# Design review: a minibinder for Group-specific protein of the Bacillus cereus group

An isoleucine sits on a loop of the target, Group-specific protein from the Bacillus cereus group, offering a nonpolar foothold in a site rich in charged side chains. The starting design is a helical minibinder of 65 residues that covers it. Every structure and binding outcome described here is a computational prediction, not a measurement.

Target sequence: MATYTFEPKTINDTDSEFVLKVVGNREISIKFDVNTAVSELMESGGFTHLLPVYDNEEELLCFELHNTRGIKFTDEKGVYKKQVPATSVANAMFKVMELKCGDILKLRKINRSLICEISKK

Starting binder: GPKSREELRAEYAAEFRAVVERYPREDLEDRLEAAFAERARRSPLSRTQFNVHASVLLEFLKALQ

In silico complex, binder last:
Amino acid sequence: MATYTFEPKTINDTDSEFVLKVVGNREISIKFDVNTAVSELMESGGFTHLLPVYDNEEELLCFELHNTRGIKFTDEKGVYKKQVPATSVANAMFKVMELKCGDILKLRKINRSLICEISKK
Amino acid sequence: GPKSREELRAEYAAEFRAVVERYPREDLEDRLEAAFAERARRSPLSRTQFNVHASVLLEFLKALQ
């Protein structure tokens, strides 16, 4: 007889990489899902928002750590969330860059930004 | 007049190249990031300058992999 214990596991270690995943259906419900490393970075720095900024000449997507602008990753009580609604923002991003639902963005922290390269449309 | 993106790219690349020439490969990731941070600390960057600077840094970091 075997006993199986199923523990939640963080796939992305906080000391390995920062990840943001585009989850959902592009026309109905799109969410941004960040890993533990991103969430802990935001919380330790006291930032509640990620502001996406795209430079199509450098083909560079930056998620700026912010407190007032961008996508809010806390609830009304200030509790940090890893998955948040992003439908309108994601659809706007889809118009200018090669981004789609299901994409997994591996981000590097540079200064107060989490950045990756992504091709323009 | 203000520098073009091409002029900025060349300037930032020359700075990172100097780092690559000075330090052993195993130290380069940390040293390149430190050079980026030091330049940004000395001279606050406009949005464009930051984007170009970060883009060039990423090119050098990708070359290490």

That isoleucine is the target's I110, and binder helices 2 and 3 rest against it. Helix 1 faces the acidic target residues D55, E57 and E58. Each round mutates the template, meaning the best binder so far, and is judged against it.

## Round 1: R5->H

The mutation R5->H, in helix 1, gives a large predicted loss. Arginine forms salt bridges with the target's D55, E57 and E58 and lies against E57, whereas histidine only touches and hydrogen-bonds to E58. Shorter and mostly uncharged, histidine is probably a poor partner for a cluster of carboxylates. The template keeps R5.

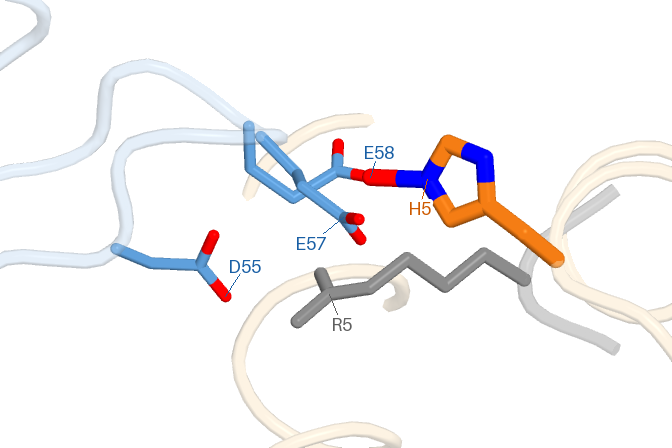
R5->H beside target D55, E57 and E58, with the old side chain in gray, the new one in orange and target residues in blue. In every panel, a dashed line is a polar contact in that particular model; the text follows the consensus of the predictions, so the two can differ.

## Round 2: K62->R

With K62->R in helix 3, the design ranks lower. Either side chain forms a salt bridge with target E117, and binder N51 even gains a contact with target L60. The contacts do not explain the loss, and lysine stays.

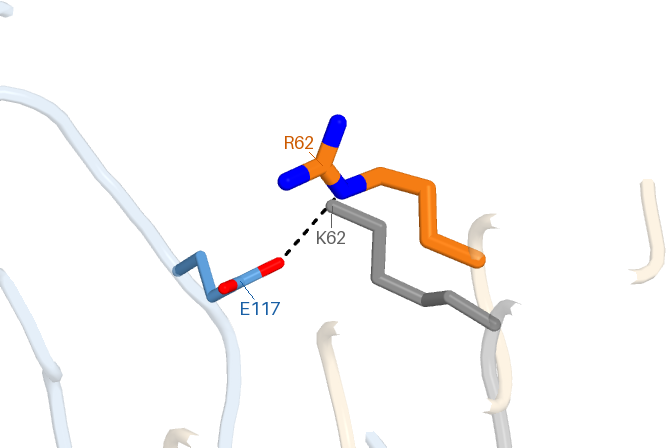
K62->R next to target E117.

## Round 3: L58->Y

L58->Y, also in helix 3, is predicted to weaken binding. Leucine sits against the target's nonpolar I110 and I115, while tyrosine lies against the charged R108 and E117. The larger ring may not fit where leucine does, and so gives up hydrophobic packing. The mutation is dropped.

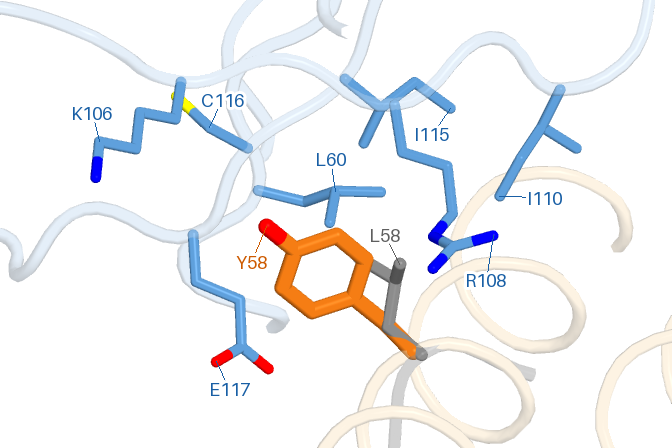
L58->Y among target residues including R108, I110, I115 and E117.

## Round 4: F36->L

Predicted affinity increases with F36->L in helix 2. Leucine keeps the contact that phenylalanine makes with target I110. In addition, binder E33 now touches I110, and binder N51 reaches target L60. A smaller side chain plausibly lets the neighboring residues settle closer to the target. This design becomes the template.

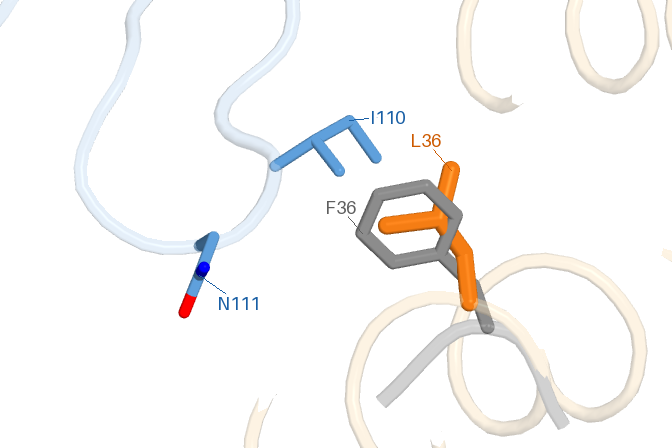
F36->L beside target I110 and N111.

## Round 5: E29->R/R47->F/L57->Y/K62->M

The combination E29->R/R47->F/L57->Y/K62->M ranks far lower and is set aside. In helix 2, R29 replaces a salt bridge to target R108 with a nearby like charge, and binder E33 loses its hold on R108 and I110. In helix 3, F47 still touches target V53 but cannot pair with E64, M62 gives up the bridge to E117, and Y57 stays against I110. The loss of charge pairing is a likely cause, though no single mutation can be blamed.

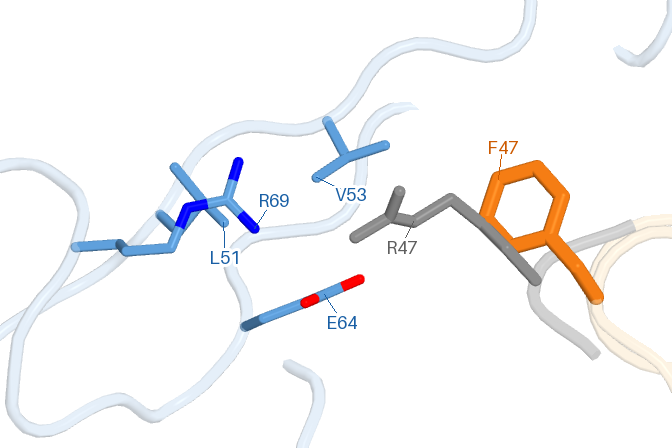
R47->F with target L51, V53, E64 and R69.

## Round 6: R5->M

R5->M is predicted to weaken binding greatly. Methionine makes no stable contact in place of the salt bridges to target D55, E57 and E58. Helix 3 loses contacts too: F50 leaves target S113 and I115, and L58 leaves I115. Together with the histidine result, this suggests that position 5 needs positive charge as well as reach, and R5 is retained.

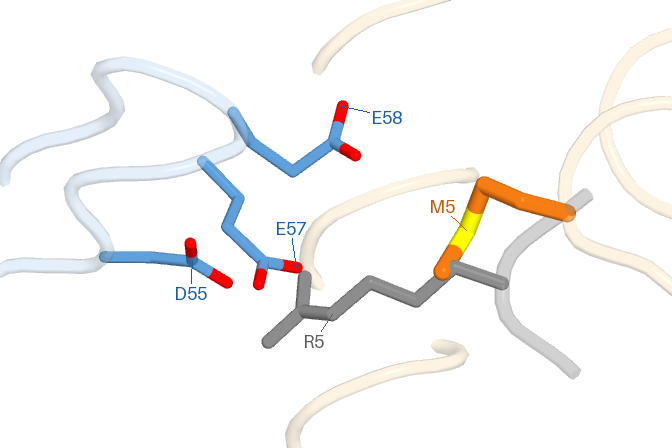
R5->M near target D55, E57 and E58.

## Round 7: R9->Y

A large predicted loss follows R9->Y, one turn further along helix 1. Arginine forms a salt bridge with target E58, while tyrosine finds no lasting partner, and binder E33 slips off target I110. The missing charge, the bulky ring or both may be responsible. The template is unchanged.

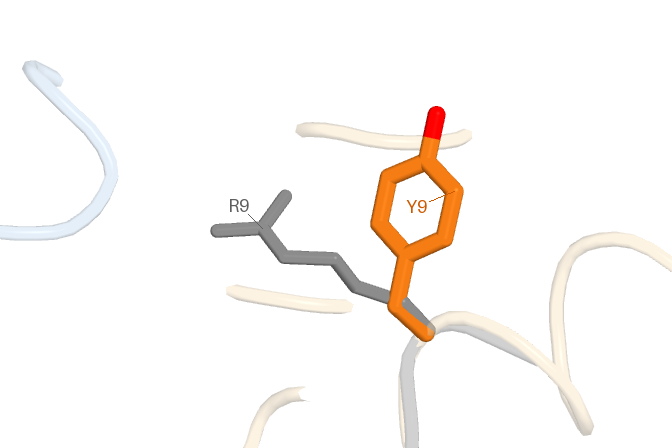
R9->Y, with the old binder laid onto the new pose and no target residue near enough to draw.

## Round 8: L58->I

Predicted affinity decreases with L58->I. In the current template, this helix 3 leucine touches target I115 and E117, and isoleucine does the same. Binder E33 adds packing against target R108, and binder A37 adds a backbone hydrogen bond to N111, so the contacts offer no clear reason for the decrease. Branching close to the backbone may suit this helical position less well. Leucine stays.

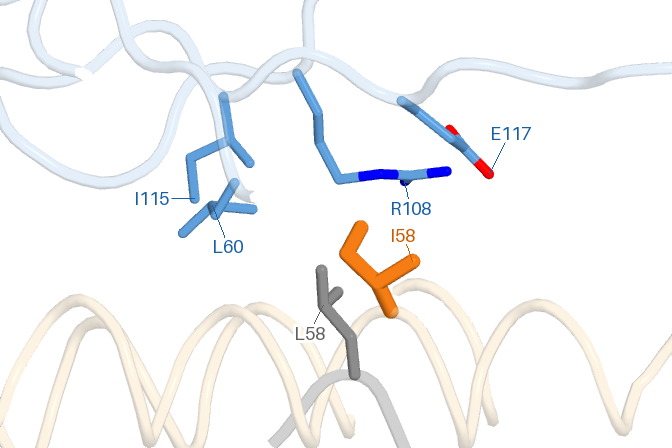
L58->I with target L60, R108, I115 and E117.

## Round 9: R5->I/R9->H/L61->E/K62->E

R5->I/R9->H/L61->E/K62->E ranks far below the template and is discarded. The variant cannot be placed reliably on the target, so its contacts are unknown. It lacks both helix 1 arginines that pair with the acidic cluster, replaces the leucine lying against target R108, and reverses the charge that pairs with target E117. A more negative binder face is probably a poor match for this largely acidic site.

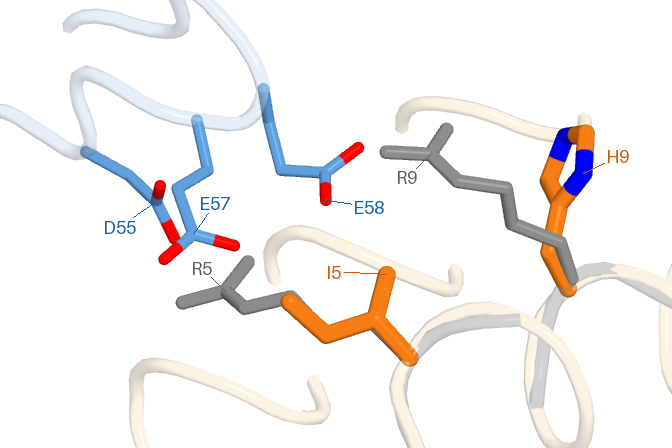
R5->I/R9->H near target D55, E57 and E58, with the variant laid onto the template's pose.

## Round 10: E33->Q/R47->H/F50->L/S55->D

Predicted affinity decreases sharply with E33->Q/R47->H/F50->L/S55->D. Again the binding geometry is too uncertain to read. In the template, E33 and R47 pair with target R108 and E64, F50 covers target I110, N111, S113 and I115, and S55 hydrogen-bonds to target E58. The mutations would weaken those pairs, shrink that cover and put an acid beside E58, but their effects cannot be separated. None is kept.

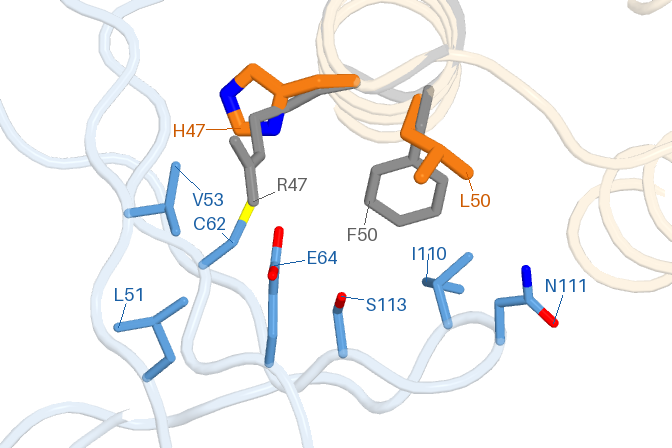
R47->H/F50->L near target V53, E64, I110 and S113, with the variant laid onto the template's pose.

## Round 11: R9->K/E33->D/L36->V/V52->I

R9->K/E33->D/L36->V/V52->I brings a predicted loss. K9 and D33 preserve the salt bridges to target E58 and R108, and I52 still lies against E58. However, D33 no longer reaches target I110, V36 only grazes I110 and N111, and binder N51 and L58 lose target L60 and I115, respectively. Each swap conserves chemical character, yet together they seem to loosen the packing. The template stands.

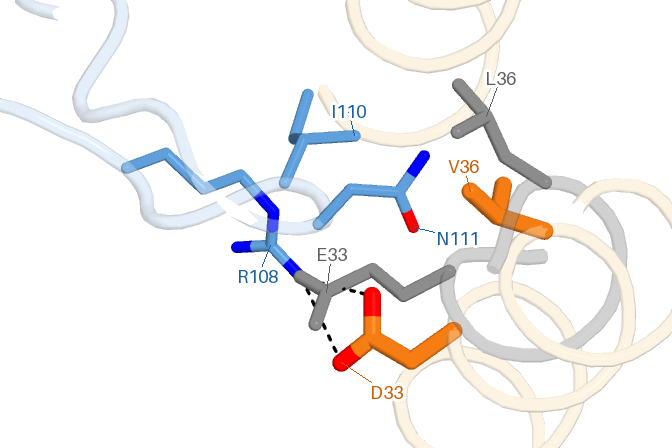
E33->D/L36->V beside target R108, I110 and N111.

## Round 12: R9->S/L36->Y/R47->Q/F50->Y

The design carrying R9->S/L36->Y/R47->Q/F50->Y ranks much lower and is not taken forward. S9 loses the bridge to target E58, and Q47 leaves V53 and only brushes E64. Y36 remains on I110. Y50 still touches N111 but trades its other packing for hydrogen bonds to S113 and the I110 backbone. Packing also shifts elsewhere, with binder A54 and L58 meeting I110 as E33 leaves it. The new contacts apparently fail to make up for those lost.

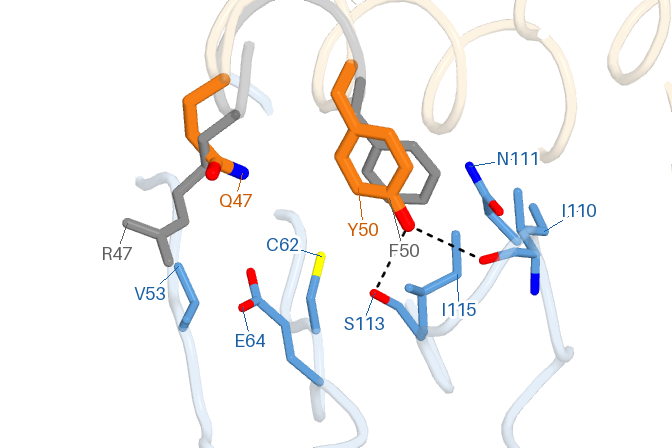
R47->Q/F50->Y with target V53, E64, I110, N111 and S113.

## Round 13: N51->H

N51->H, in helix 3, is predicted to strengthen binding. Like asparagine, histidine lies against target D55 and hydrogen-bonds to it. The contact with target L60 disappears, as does that between binder E33 and target I110, so the gain is not evident from the contacts. The ring may simply present a broader surface to the strand. H51 enters the template.

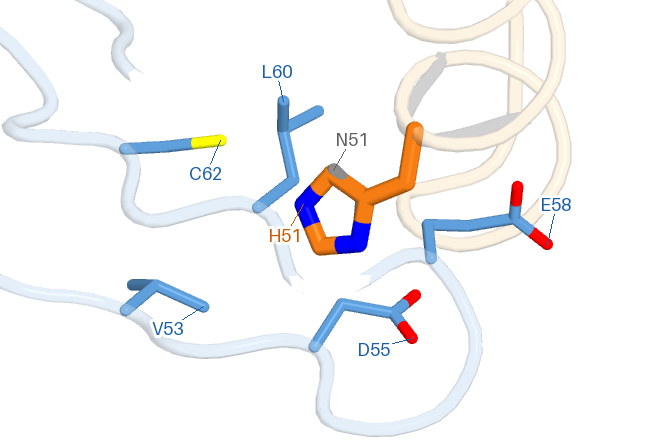
N51->H among target V53, D55, E58, L60 and C62.

## Round 14: L36->Q

L36->Q leaves predicted affinity about the same. Glutamine rests on target I110 as leucine does, presumably through the methylene groups below its amide. This helix 2 position thus appears to tolerate a polar tip on a medium-sized side chain. The template keeps leucine.

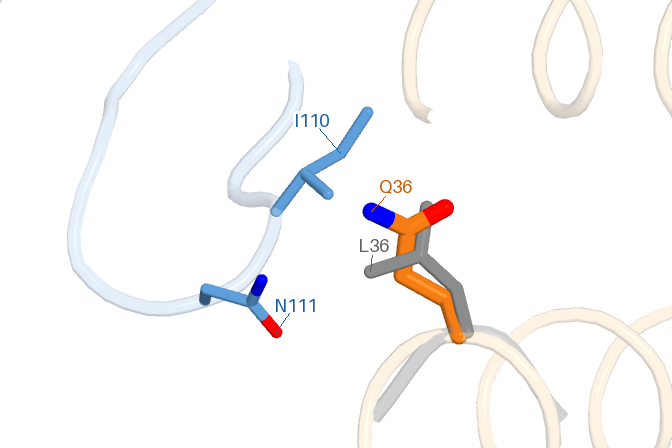
L36->Q beside target I110 and N111.

## Round 15: R9->N/E33->P/A37->H/A54->V

R9->N/E33->P/A37->H/A54->V ranks about level with the template and is not adopted. N9 and P33 lose the salt bridges to target E58 and R108, binder E29 also releases R108, and binder L57 leaves I110. H37, like alanine, scarcely reaches target N111. In helix 3, however, V54 fits against target L60, I110 and I115, which alanine only skims.

Fuller hydrophobic packing may offset the lost bridges and a proline within helix 2, but V54 is not tested alone. The result also shows that removing R9 does not always bring a predicted loss.

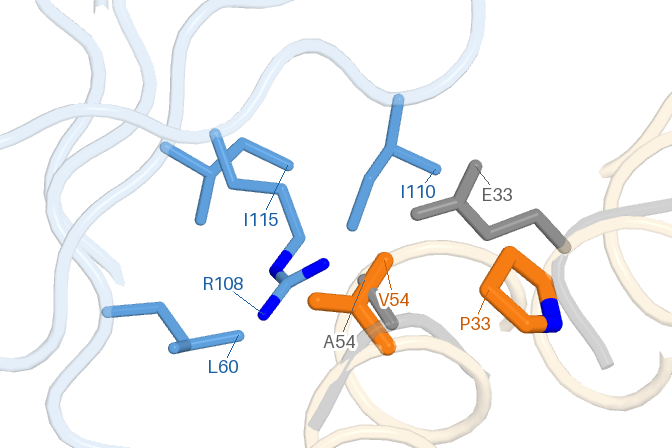
E33->P/A54->V with target L60, R108, I110 and I115.

## Round 16: L36->Q/L45->M/Q49->E/H51->F

L36->Q/L45->M/Q49->E/H51->F gives a predicted gain, and the whole set enters the template. F51 gives up the hydrogen bond to target D55 but spreads across V53, D55, L60 and C62. Q36 keeps target I110 and hydrogen-bonds to N111. Position 45, in a loop, and position 49, in helix 3, make no persistent target contact before or after. Binder R5 loses its bridge to E57, and L57 moves off I110.

Since L36->Q alone makes little difference, aromatic packing on this mostly nonpolar strand surface is a plausible explanation, although no variant isolates it.

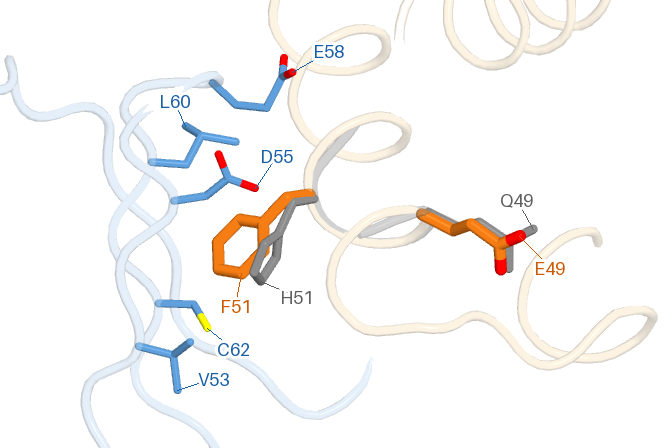
Q49->E/H51->F with target V53, D55, E58, L60 and C62.

## Round 17: A37->I

With A37->I in helix 2, predicted affinity decreases. Alanine lightly touches target N111, whereas isoleucine has no settled contact, and binder Q36 and F50 both lose N111. Binder R5 regains its bridge to E57, and L57 and L58 meet I110, but this seems not to compensate. The branched side chain may disturb the fit around the target loop. Alanine stays.

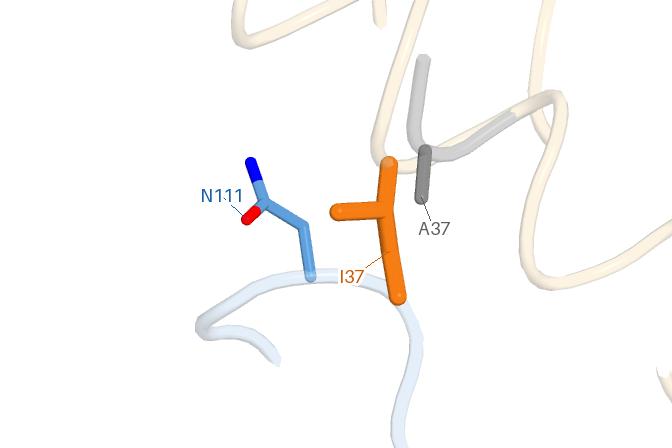
A37->I near target N111.

## Round 18: A40->S

A40->S makes no appreciable difference to predicted binding. Serine hydrogen-bonds to target N111, which the helix 2 alanine hardly reaches. The new bond may only repay the cost of taking both polar groups away from water. The template keeps A40.

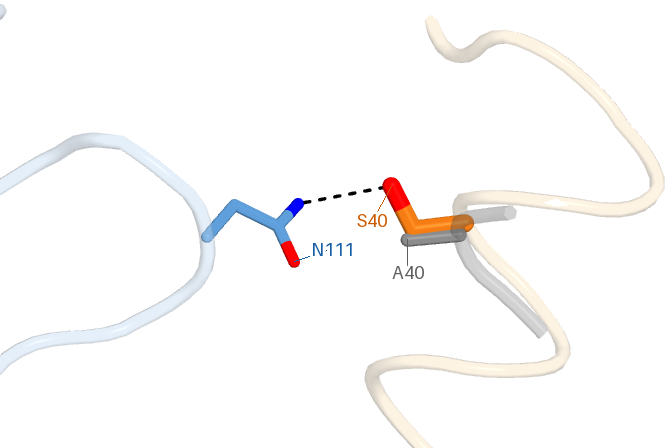
A40->S near target N111.

## The final design

The best design is the one from round 16. It differs from the start by F36->Q/L45->M/Q49->E/N51->F, ranks far higher, and has a confidently predicted interface.

Final binder: GPKSREELRAEYAAEFRAVVERYPREDLEDRLEAAQAERARRSPMSRTEFFVHASVLLEFLKALQ

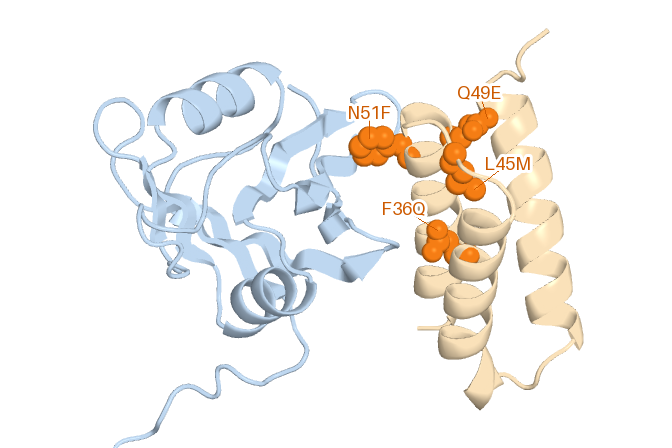
The final complex, with the target in pale blue, the binder in pale orange and side chains that differ from the start as orange spheres.

## What this target wants from a binder

The predictions favor nonpolar packing flanked by complementary charges. Arginine at binder position 5, facing the target's acidic cluster, has the clearest support. R9 is also worth keeping, though one combination absorbs its removal, and lysine is preferred to arginine at 62, opposite target E117. Binder E29 and E33 pair with target R108, R47 pairs with E64, and S55 hydrogen-bonds to E58, but these positions are varied only in combinations.

Around target I110 and N111, the favored design has phenylalanine at 50, a medium-sized leucine or glutamine at 36, and alanine at 37. Leucine ranks above tyrosine and isoleucine at 58. At 51, the predictions favor a ring: histidine gains on its own, and phenylalanine, covering target V53, L60 and C62, belongs to the best combination. Valine at 54 deserves a test by itself.

The predictions argue against neutral replacements for R5, tyrosine at 9, phenylalanine at 36, isoleucine at 37, and sets of mutations that put like charges opposite target R108, E58 or E117. An added hydrogen bond or a conservative swap is no assurance of better predicted binding.